# Shaping a nanobody against a Lachnospira eligens lipocalin-like protein

The target was a lipocalin-like domain-containing protein from Lachnospira eligens: MSEIASNNQKSLNDILIGTWITTSGTADSTARIYKFYESGIMDSYIGSLKDEPLTGSYELDNDKIYMSYFERSNPKENDKTPFTVVSYDENEIIVTAMGKTITWKRYE

The starting binder was this nanobody: QVQLQESGGGLVQAGGSLRLSCAASGYTISTRSMGWYRQAPGKEREFVAAIFRYGKTIYADSVKGRFTISRDNAKNTVYLQMNSLKPEDTAVYYCAAYENDFFEFPYWGQGTQVTVSS

The two are predicted to dock like this:
Amino acid sequence: MSEIASNNQKSLNDILIGTWITTSGTADSTARIYKFYESGIMDSYIGSLKDEPLTGSYELDNDKIYMSYFERSNPKENDKTPFTVVSYDENEIIVTAMGKTITWKRYE
Amino acid sequence: QVQLQESGGGLVQAGGSLRLSCAASGYTISTRSMGWYRQAPGKEREFVAAIFRYGKTIYADSVKGRFTISRDNAKNTVYLQMNSLKPEDTAVYYCAAYENDFFEFPYWGQGTQVTVSS
């Protein structure tokens, strides 16, 4: 649910930058961690920040986050299951994908 | 429907090797990223290894250099070769199949027990 986001709050583009950990929507106990860089690069960690990341790129188009590993790929053309942003603030992003709702919490 | 069947677990001495198999039915593994996880008693399930549908592999730091994930698309099967096993590798090992390349929304197998004695 989008608040009064245009009322001096950071844009989704600015808020997305940083590190996010999933906290819901999965049956496993292993965290998923996404790190989005201002450059359009992203790192994804399956287990922990101590593990080697999967690196790729992302593109935010309106409320959709497109991602593609192997950074030479165009995210919008290659990601057929983008995350749709439902609501966001500086510490929490709620997305949907493949019929599921997932909560991302900001992770230092 | 997607079904994953692990096999190859058992009891092995420290320093030994095992090869786990995960046979898939209800989809083709060549179109999916696959992974292995493990869960020791009283601990949370943890990531072990993954193989991207394009062939790239990644490993948890604790198993890198000792474990190898691979697959045989003709047999629709993914493998985990475990060498230089240690008592701390004792766990139930689970195969996972993912609907996307971001390792989200896994389908889990039923697990296979690996016990490493000292």

The site spanned target strands bearing Tyr34, Leu54, Met67, Tyr69 and Phe83, and loops bearing acidic Asp51, Glu52 and Glu71. The binder's CDR3 lay across the strands, CDR2 sat by target Leu54, and framework residues met the loops. Numbering is sequential along each chain, following no antibody scheme.

All structures and outcomes here were computed, and binding was never measured. Each mutant carried substitutions in the template, meaning the best binder so far.

## The CDR loops across the strands

The first mutant changed Ser33 to Leu in CDR1, with Asp101 to Asn and Phe103 to Ile in CDR3. Predicted affinity was higher, and this became the template. The pose shifted: Phe103 had rested on target Ile46 and Leu54, whereas Ile103 lay against target Thr81, Phe83, Ala97 and Met98. Leu33 reached target Ile46, and Asn101 added a backbone hydrogen bond with target Arg32. Better hydrophobic packing or less negative charge may have helped, but no substitution was isolated.

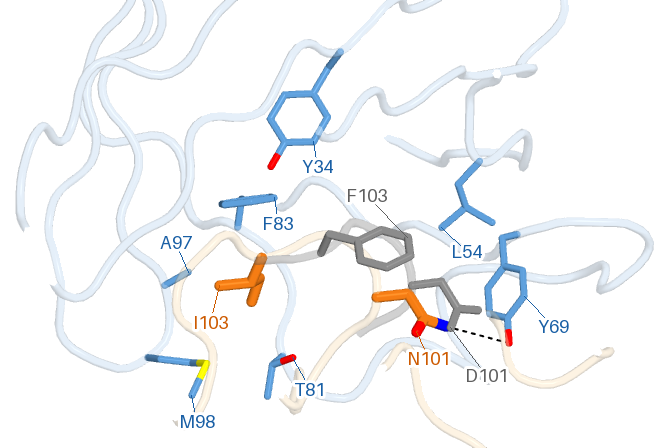
Phe103 to Ile and Asp101 to Asn near target Tyr69, Phe83 and Met98, with the old binder overlaid on the new pose, old side chains gray, new ones orange and target residues blue. Throughout, dashed lines are the polar contacts of just the one model drawn; the text counts only contacts that most of the models share.

Next came Tyr54 to Asn and Lys56 to Gly in CDR2, with Asn101 to Asp. Predicted affinity fell sharply, and no reliable pose emerged. Tyr54 had leaned on target Tyr69 and Phe70, and Lys56 had formed a salt bridge with target Glu52. Losing both while adding negative charge plausibly suited this acidic site poorly.

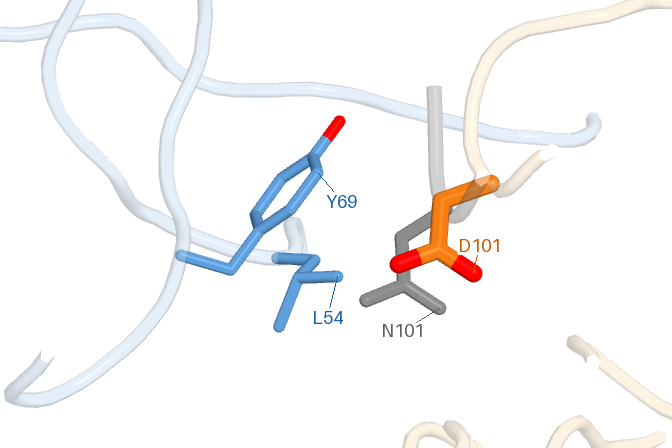
Asn101 to Asp beside target Leu54 and Tyr69.

Phe52 to Leu, Lys56 to Arg and Ile58 to Ala in CDR2 were combined with Phe105 to Thr in CDR3. With much higher predicted affinity, this became the template. Leu52 kept target Leu54 and added Tyr69 and Glu71, while Arg56 traded the salt bridge for a hydrogen bond to the backbone of target Thr55. Ala58 lay against target Glu52 and Leu54, and binder Tyr59 gained a backbone-to-backbone hydrogen bond with that glutamate. Smaller side chains may have let CDR2 settle closer. Thr105 gave up most of the old ring's packing, only grazing target Thr26, Ser29 and Lys100.

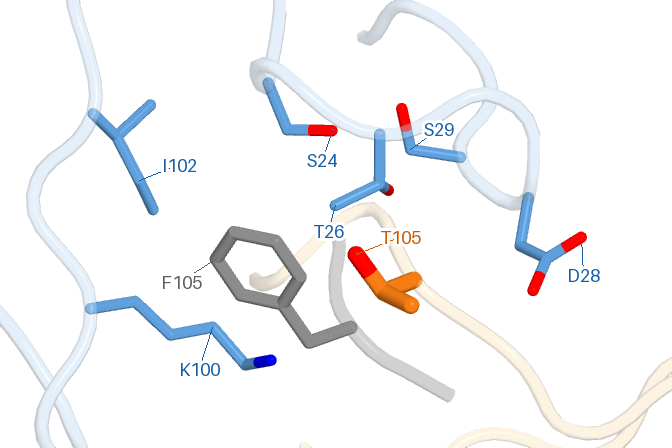
Phe105 to Thr among target Thr26, Ser29, Lys100 and Ile102.

## Around binder positions 103 and 56

Ile103 to Tyr, made alone, lowered predicted affinity greatly. Isoleucine had nestled among target Phe83, Ala97, Met98 and Lys100, and the mutant could not be placed with confidence. This largely nonpolar patch probably accommodated a compact aliphatic side chain better than a long ring with a hydroxyl.

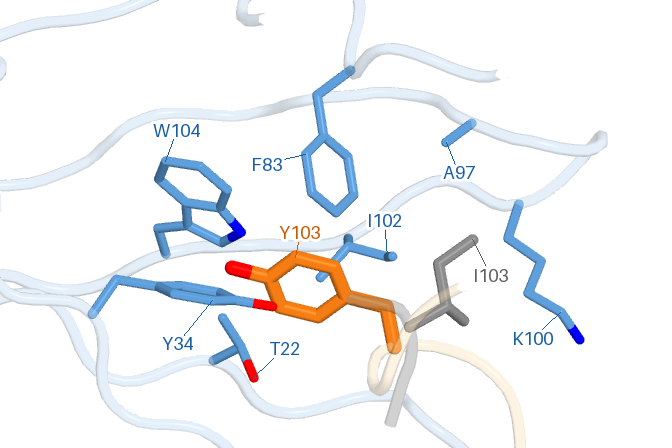
Ile103 to Tyr, overlaid on the template's pose, near target Phe83, Ala97 and Lys100.

Another mutant carried Leu52 to Pro, Arg56 to Lys, Ile103 to Val and Thr105 to Arg. Its predicted affinity was far lower and its pose uncertain. Proline may have distorted CDR2 where leucine had met target Leu54 and Tyr69, valine offered less packing surface, and Arg105 could have repelled target Lys100.

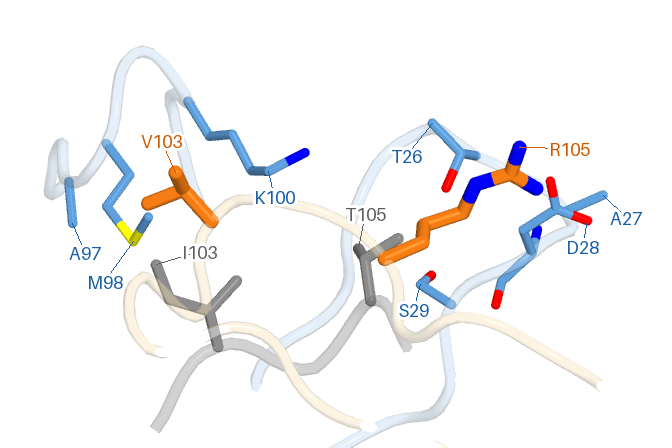
Ile103 to Val and Thr105 to Arg, overlaid on the template's pose, near target Asp28, Met98 and Lys100.

Arg56 to Gly left predicted affinity essentially unchanged, and the template was kept. The hydrogen bond to target Thr55 gave way to a backbone hydrogen bond with target Glu71, so the arginine side chain appeared dispensable.

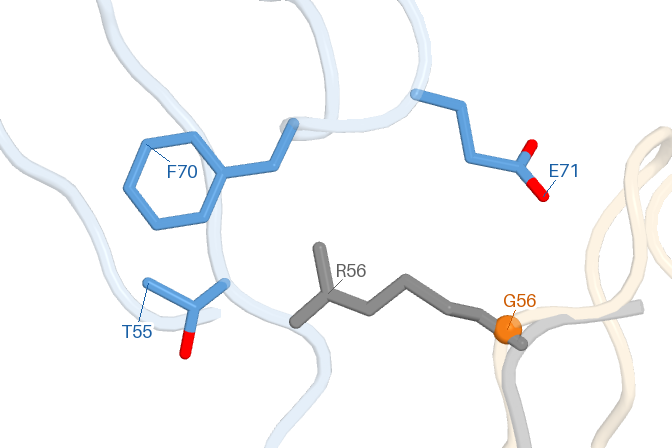
Arg56 to Gly near target Thr55, Phe70 and Glu71.

Leu33 to Gly was tried with three reversions: Ala58 to Ile, Asn101 to Asp and Ile103 to Phe. Predicted affinity dropped steeply. Gly33 lost target Ile46, and of isoleucine's packing partners, Phe103 retained only target Met98. Binder Tyr59 also lost its backbone pairing with target Glu52, perhaps because the bulkier Ile58 held the chains apart.

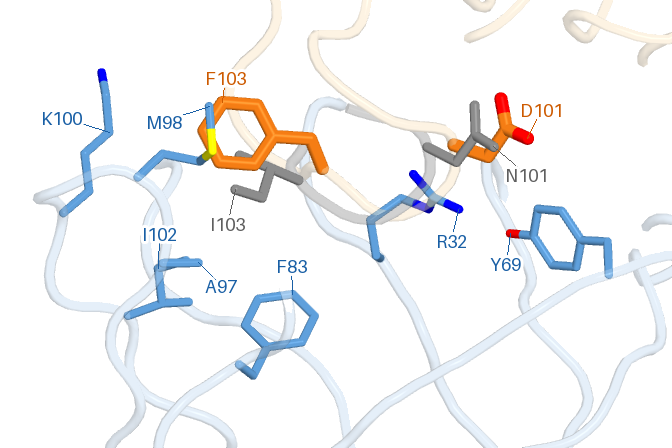
Ile103 to Phe and Asn101 to Asp among target Arg32, Tyr69, Phe83 and Met98.

## The aromatic side chains of CDR2 and CDR3

Thr57 to Leu and Tyr59 to Phe in CDR2, with Tyr98 to Phe in CDR3, gave much lower predicted affinity and no dependable pose. The old contacts did not readily explain this: Thr57 and Tyr98 had only brushed the target, and Tyr59 had hydrogen-bonded to target Glu52 through backbone atoms that phenylalanine also has.

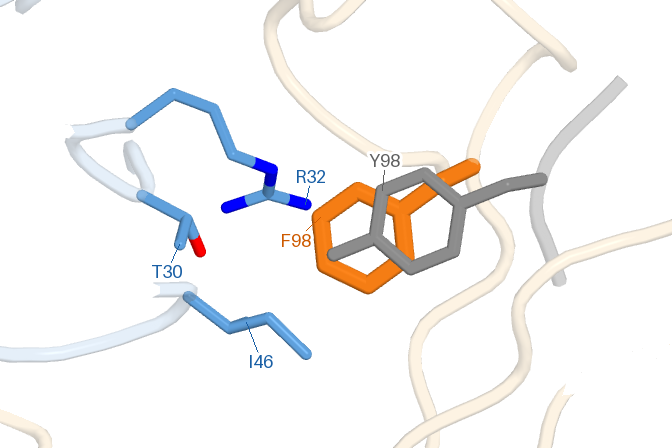
Tyr98 to Phe beside target Thr30, Arg32 and Ile46.

With Tyr54 to Phe, Tyr59 to Trp and Phe102 to Trp, predicted affinity was far lower, and the pose was unresolved. Tyr54 had rested on target Glu71 and Arg72, while Phe102 in CDR3 had filled a pocket lined by target Tyr34, Met42, Met67, Tyr69 and Phe83. Tryptophan may have been too large there, though the other substitutions could also have contributed.

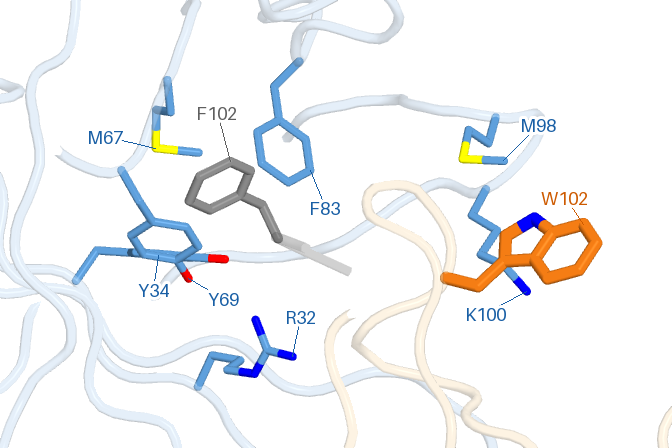
Phe102 to Trp, overlaid on the template's pose, among target Tyr34, Met67, Tyr69 and Phe83.

Tyr54 to Arg, Phe102 to Pro and Glu104 to Asp together brought a large fall in predicted affinity. Without a trustworthy pose, the reasons remained tentative. Proline removed the pocket's aromatic ring, and arginine could have repelled target Arg72. Aspartate may have been too short to keep glutamate's hydrogen bond to the backbone of target Ser24.

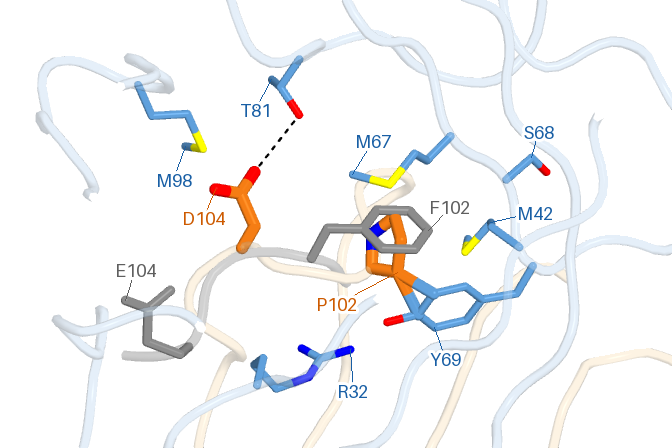
Phe102 to Pro and Glu104 to Asp with target Arg32, Met42, Met67 and Tyr69.

## CDR2 and the target's Glu71 loop

Leu33 to Gly, Leu52 to Phe and Arg53 to Asn followed. Predicted affinity was much lower, and the binder shifted. Gly33 made no steady contact, Phe52 met target Ile46 and Phe70 in place of Tyr69 and Glu71, and Asn53 only skimmed target Phe70. Removing Arg53's charge from beside target Arg72 evidently did not compensate.

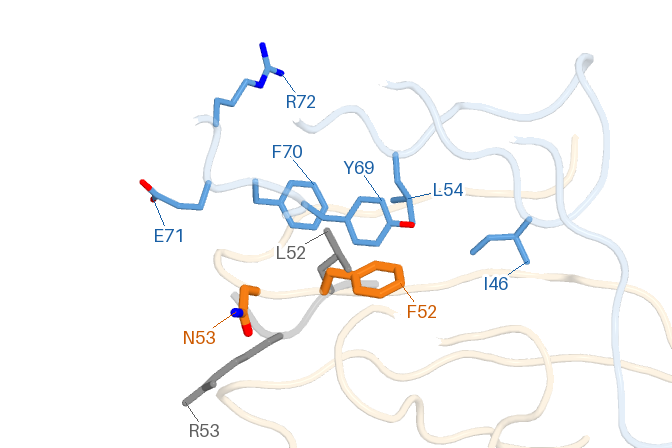
Leu52 to Phe and Arg53 to Asn near target Leu54, Phe70, Glu71 and Arg72.

For Tyr54 to Arg, Arg56 to Gly and Asn100 to Gly, predicted affinity came out far below the template's. In an altered pose, position 54 left target Glu71 and Arg72 for glancing contact around target Ser39. In CDR3, Gly100 lost asparagine's hydrogen bond to target Thr81. Since Gly56 alone had been tolerated, the other two substitutions were the likelier causes.

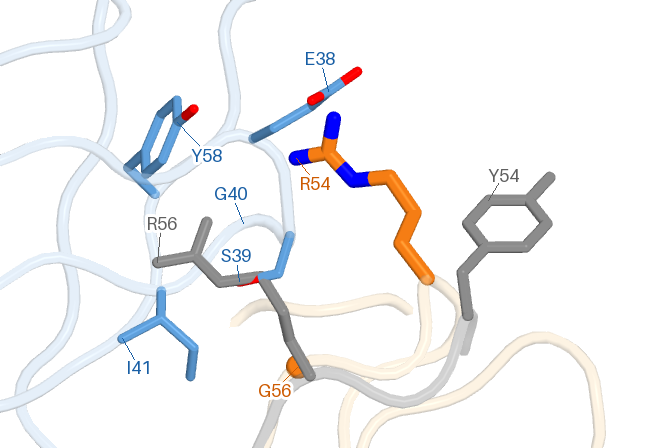
Tyr54 to Arg and Arg56 to Gly near target Glu38, Ser39 and Tyr58, with the old binder overlaid on the new pose.

## The CDR3 pocket and CDR1

One mutant combined Leu33 to Val, Ala50 to Tyr, Phe102 to Val and Ile103 to Phe. Predicted affinity was sharply lower, with no convincing pose. Swapping the aromatic and branched side chains at 102 and 103 probably mismatched both sites, and Tyr50 in CDR2 may have crowded target Ile46, which alanine had lightly touched.

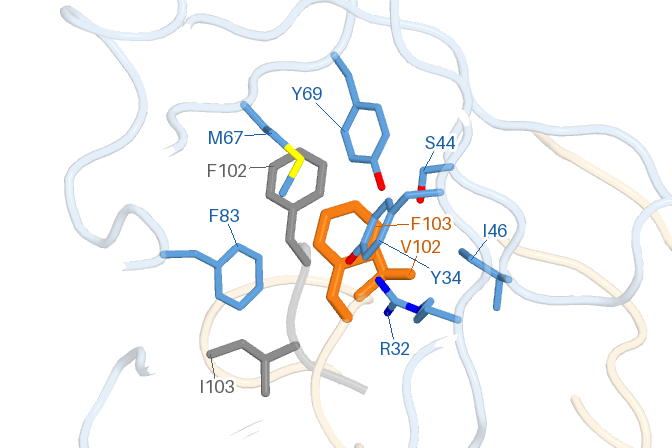
Ile103 to Phe and Phe102 to Val, overlaid on the template's pose, near target Tyr34, Ile46 and Phe83.

Tyr98 to Trp, Phe102 to Ser and Glu104 to Gln, all in CDR3, yielded far lower predicted affinity and left the placement in doubt. Small, polar serine seemed a poor replacement for a ring surrounded by methionines and aromatics. Added bulk at 98 or lost charge at 104, both previously beside target Thr30, may also have mattered.

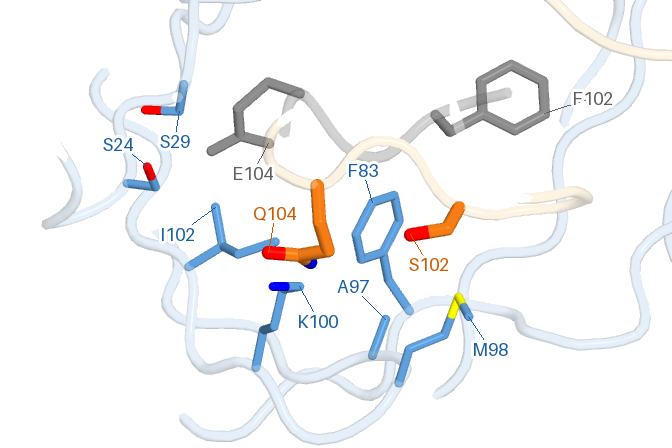
Phe102 to Ser and Glu104 to Gln, overlaid on the template's pose, near target Ser24, Phe83 and Lys100.

Ile29 to Phe in CDR1 raised predicted affinity, and the mutant became the template. Neither side chain touched the target steadily, so direct contacts did not explain the gain. The effect may have been indirect, through loop shape: binder Arg56 now bonded to the backbone of target Phe70, and binder Phe102 reached target Thr81, although binder Leu33 lost target Ile46.

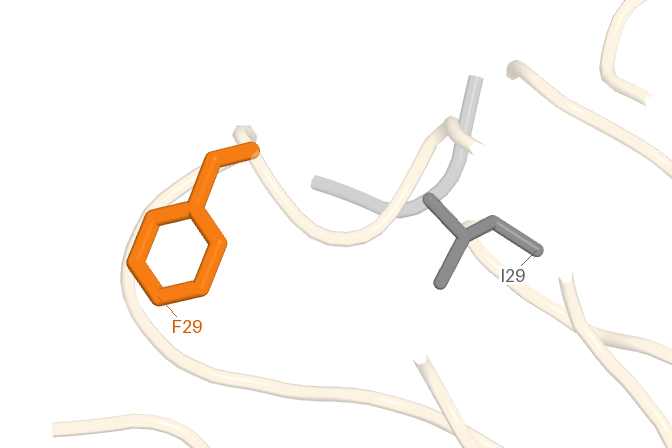
Ile29 to Phe, with the old binder overlaid on the new pose and no target residue close enough to draw.

Phe102 to Val, on its own, made predicted affinity much lower. Phenylalanine had touched target Tyr34, Met42, Met67, Ser68, Tyr69, Thr81 and Phe83, of which valine reached only Phe83. Hydrophobicity was apparently insufficient without the size to fill the pocket.

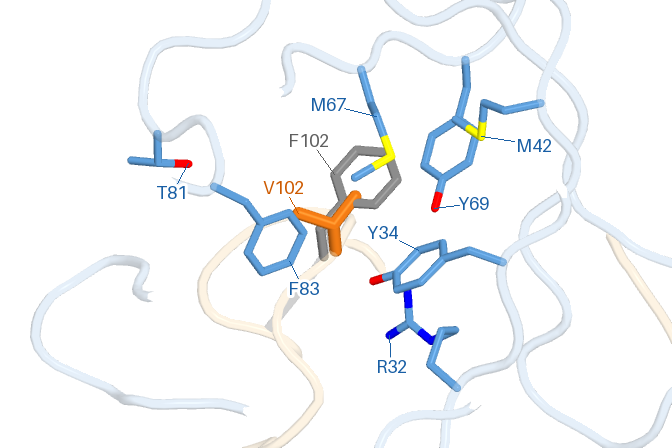
Phe102 to Val among target Tyr34, Met42, Met67, Tyr69 and Phe83.

## The whole interface

The best design carried Phe29, Leu33, Leu52, Arg56, Ala58, Asn101, Ile103 and Thr105, and its predicted affinity was far higher than the starting binder's: QVQLQESGGGLVQAGGSLRLSCAASGYTFSTRLMGWYRQAPGKEREFVAAILRYGRTAYADSVKGRFTISRDNAKNTVYLQMNSLKPEDTAVYYCAAYENNFIETPYWGQGTQVTVSS

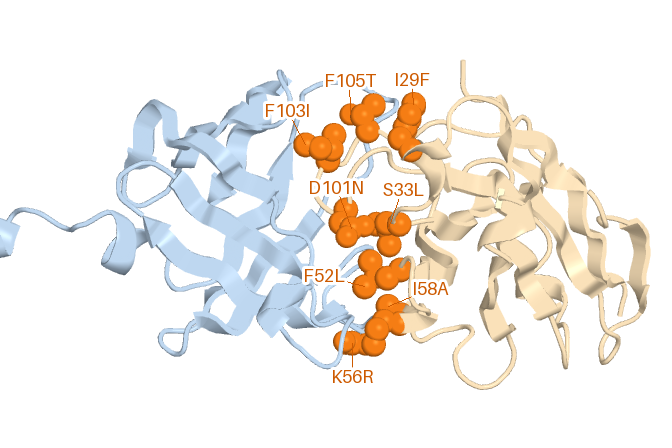
The final complex, with the target pale blue, the binder pale orange and side chains that differ from the start as orange spheres.

Most clearly, the predictions favored phenylalanine at binder position 102, filling the target's aromatic and methionine pocket, and branched, nonpolar isoleucine at 103, against target Ala97 and Met98. Around them, binder Asn100, Asn101 and Glu104 supplied hydrogen bonds. Phenylalanine was also favored at 29, outside the interface, while 56 tolerated glycine.

In CDR2, on the weaker evidence of combined substitutions, the predictions favored leucine at 52, tyrosine at 54 against the target's Glu71 loop, and a small residue at 58, beside Tyr59's backbone pairing with target Glu52. They argued against shrinking Phe102 or placing tyrosine at 103 and, less certainly, against tryptophan at 102, phenylalanine at 103, aspartate at 101 and proline at 52 or 102.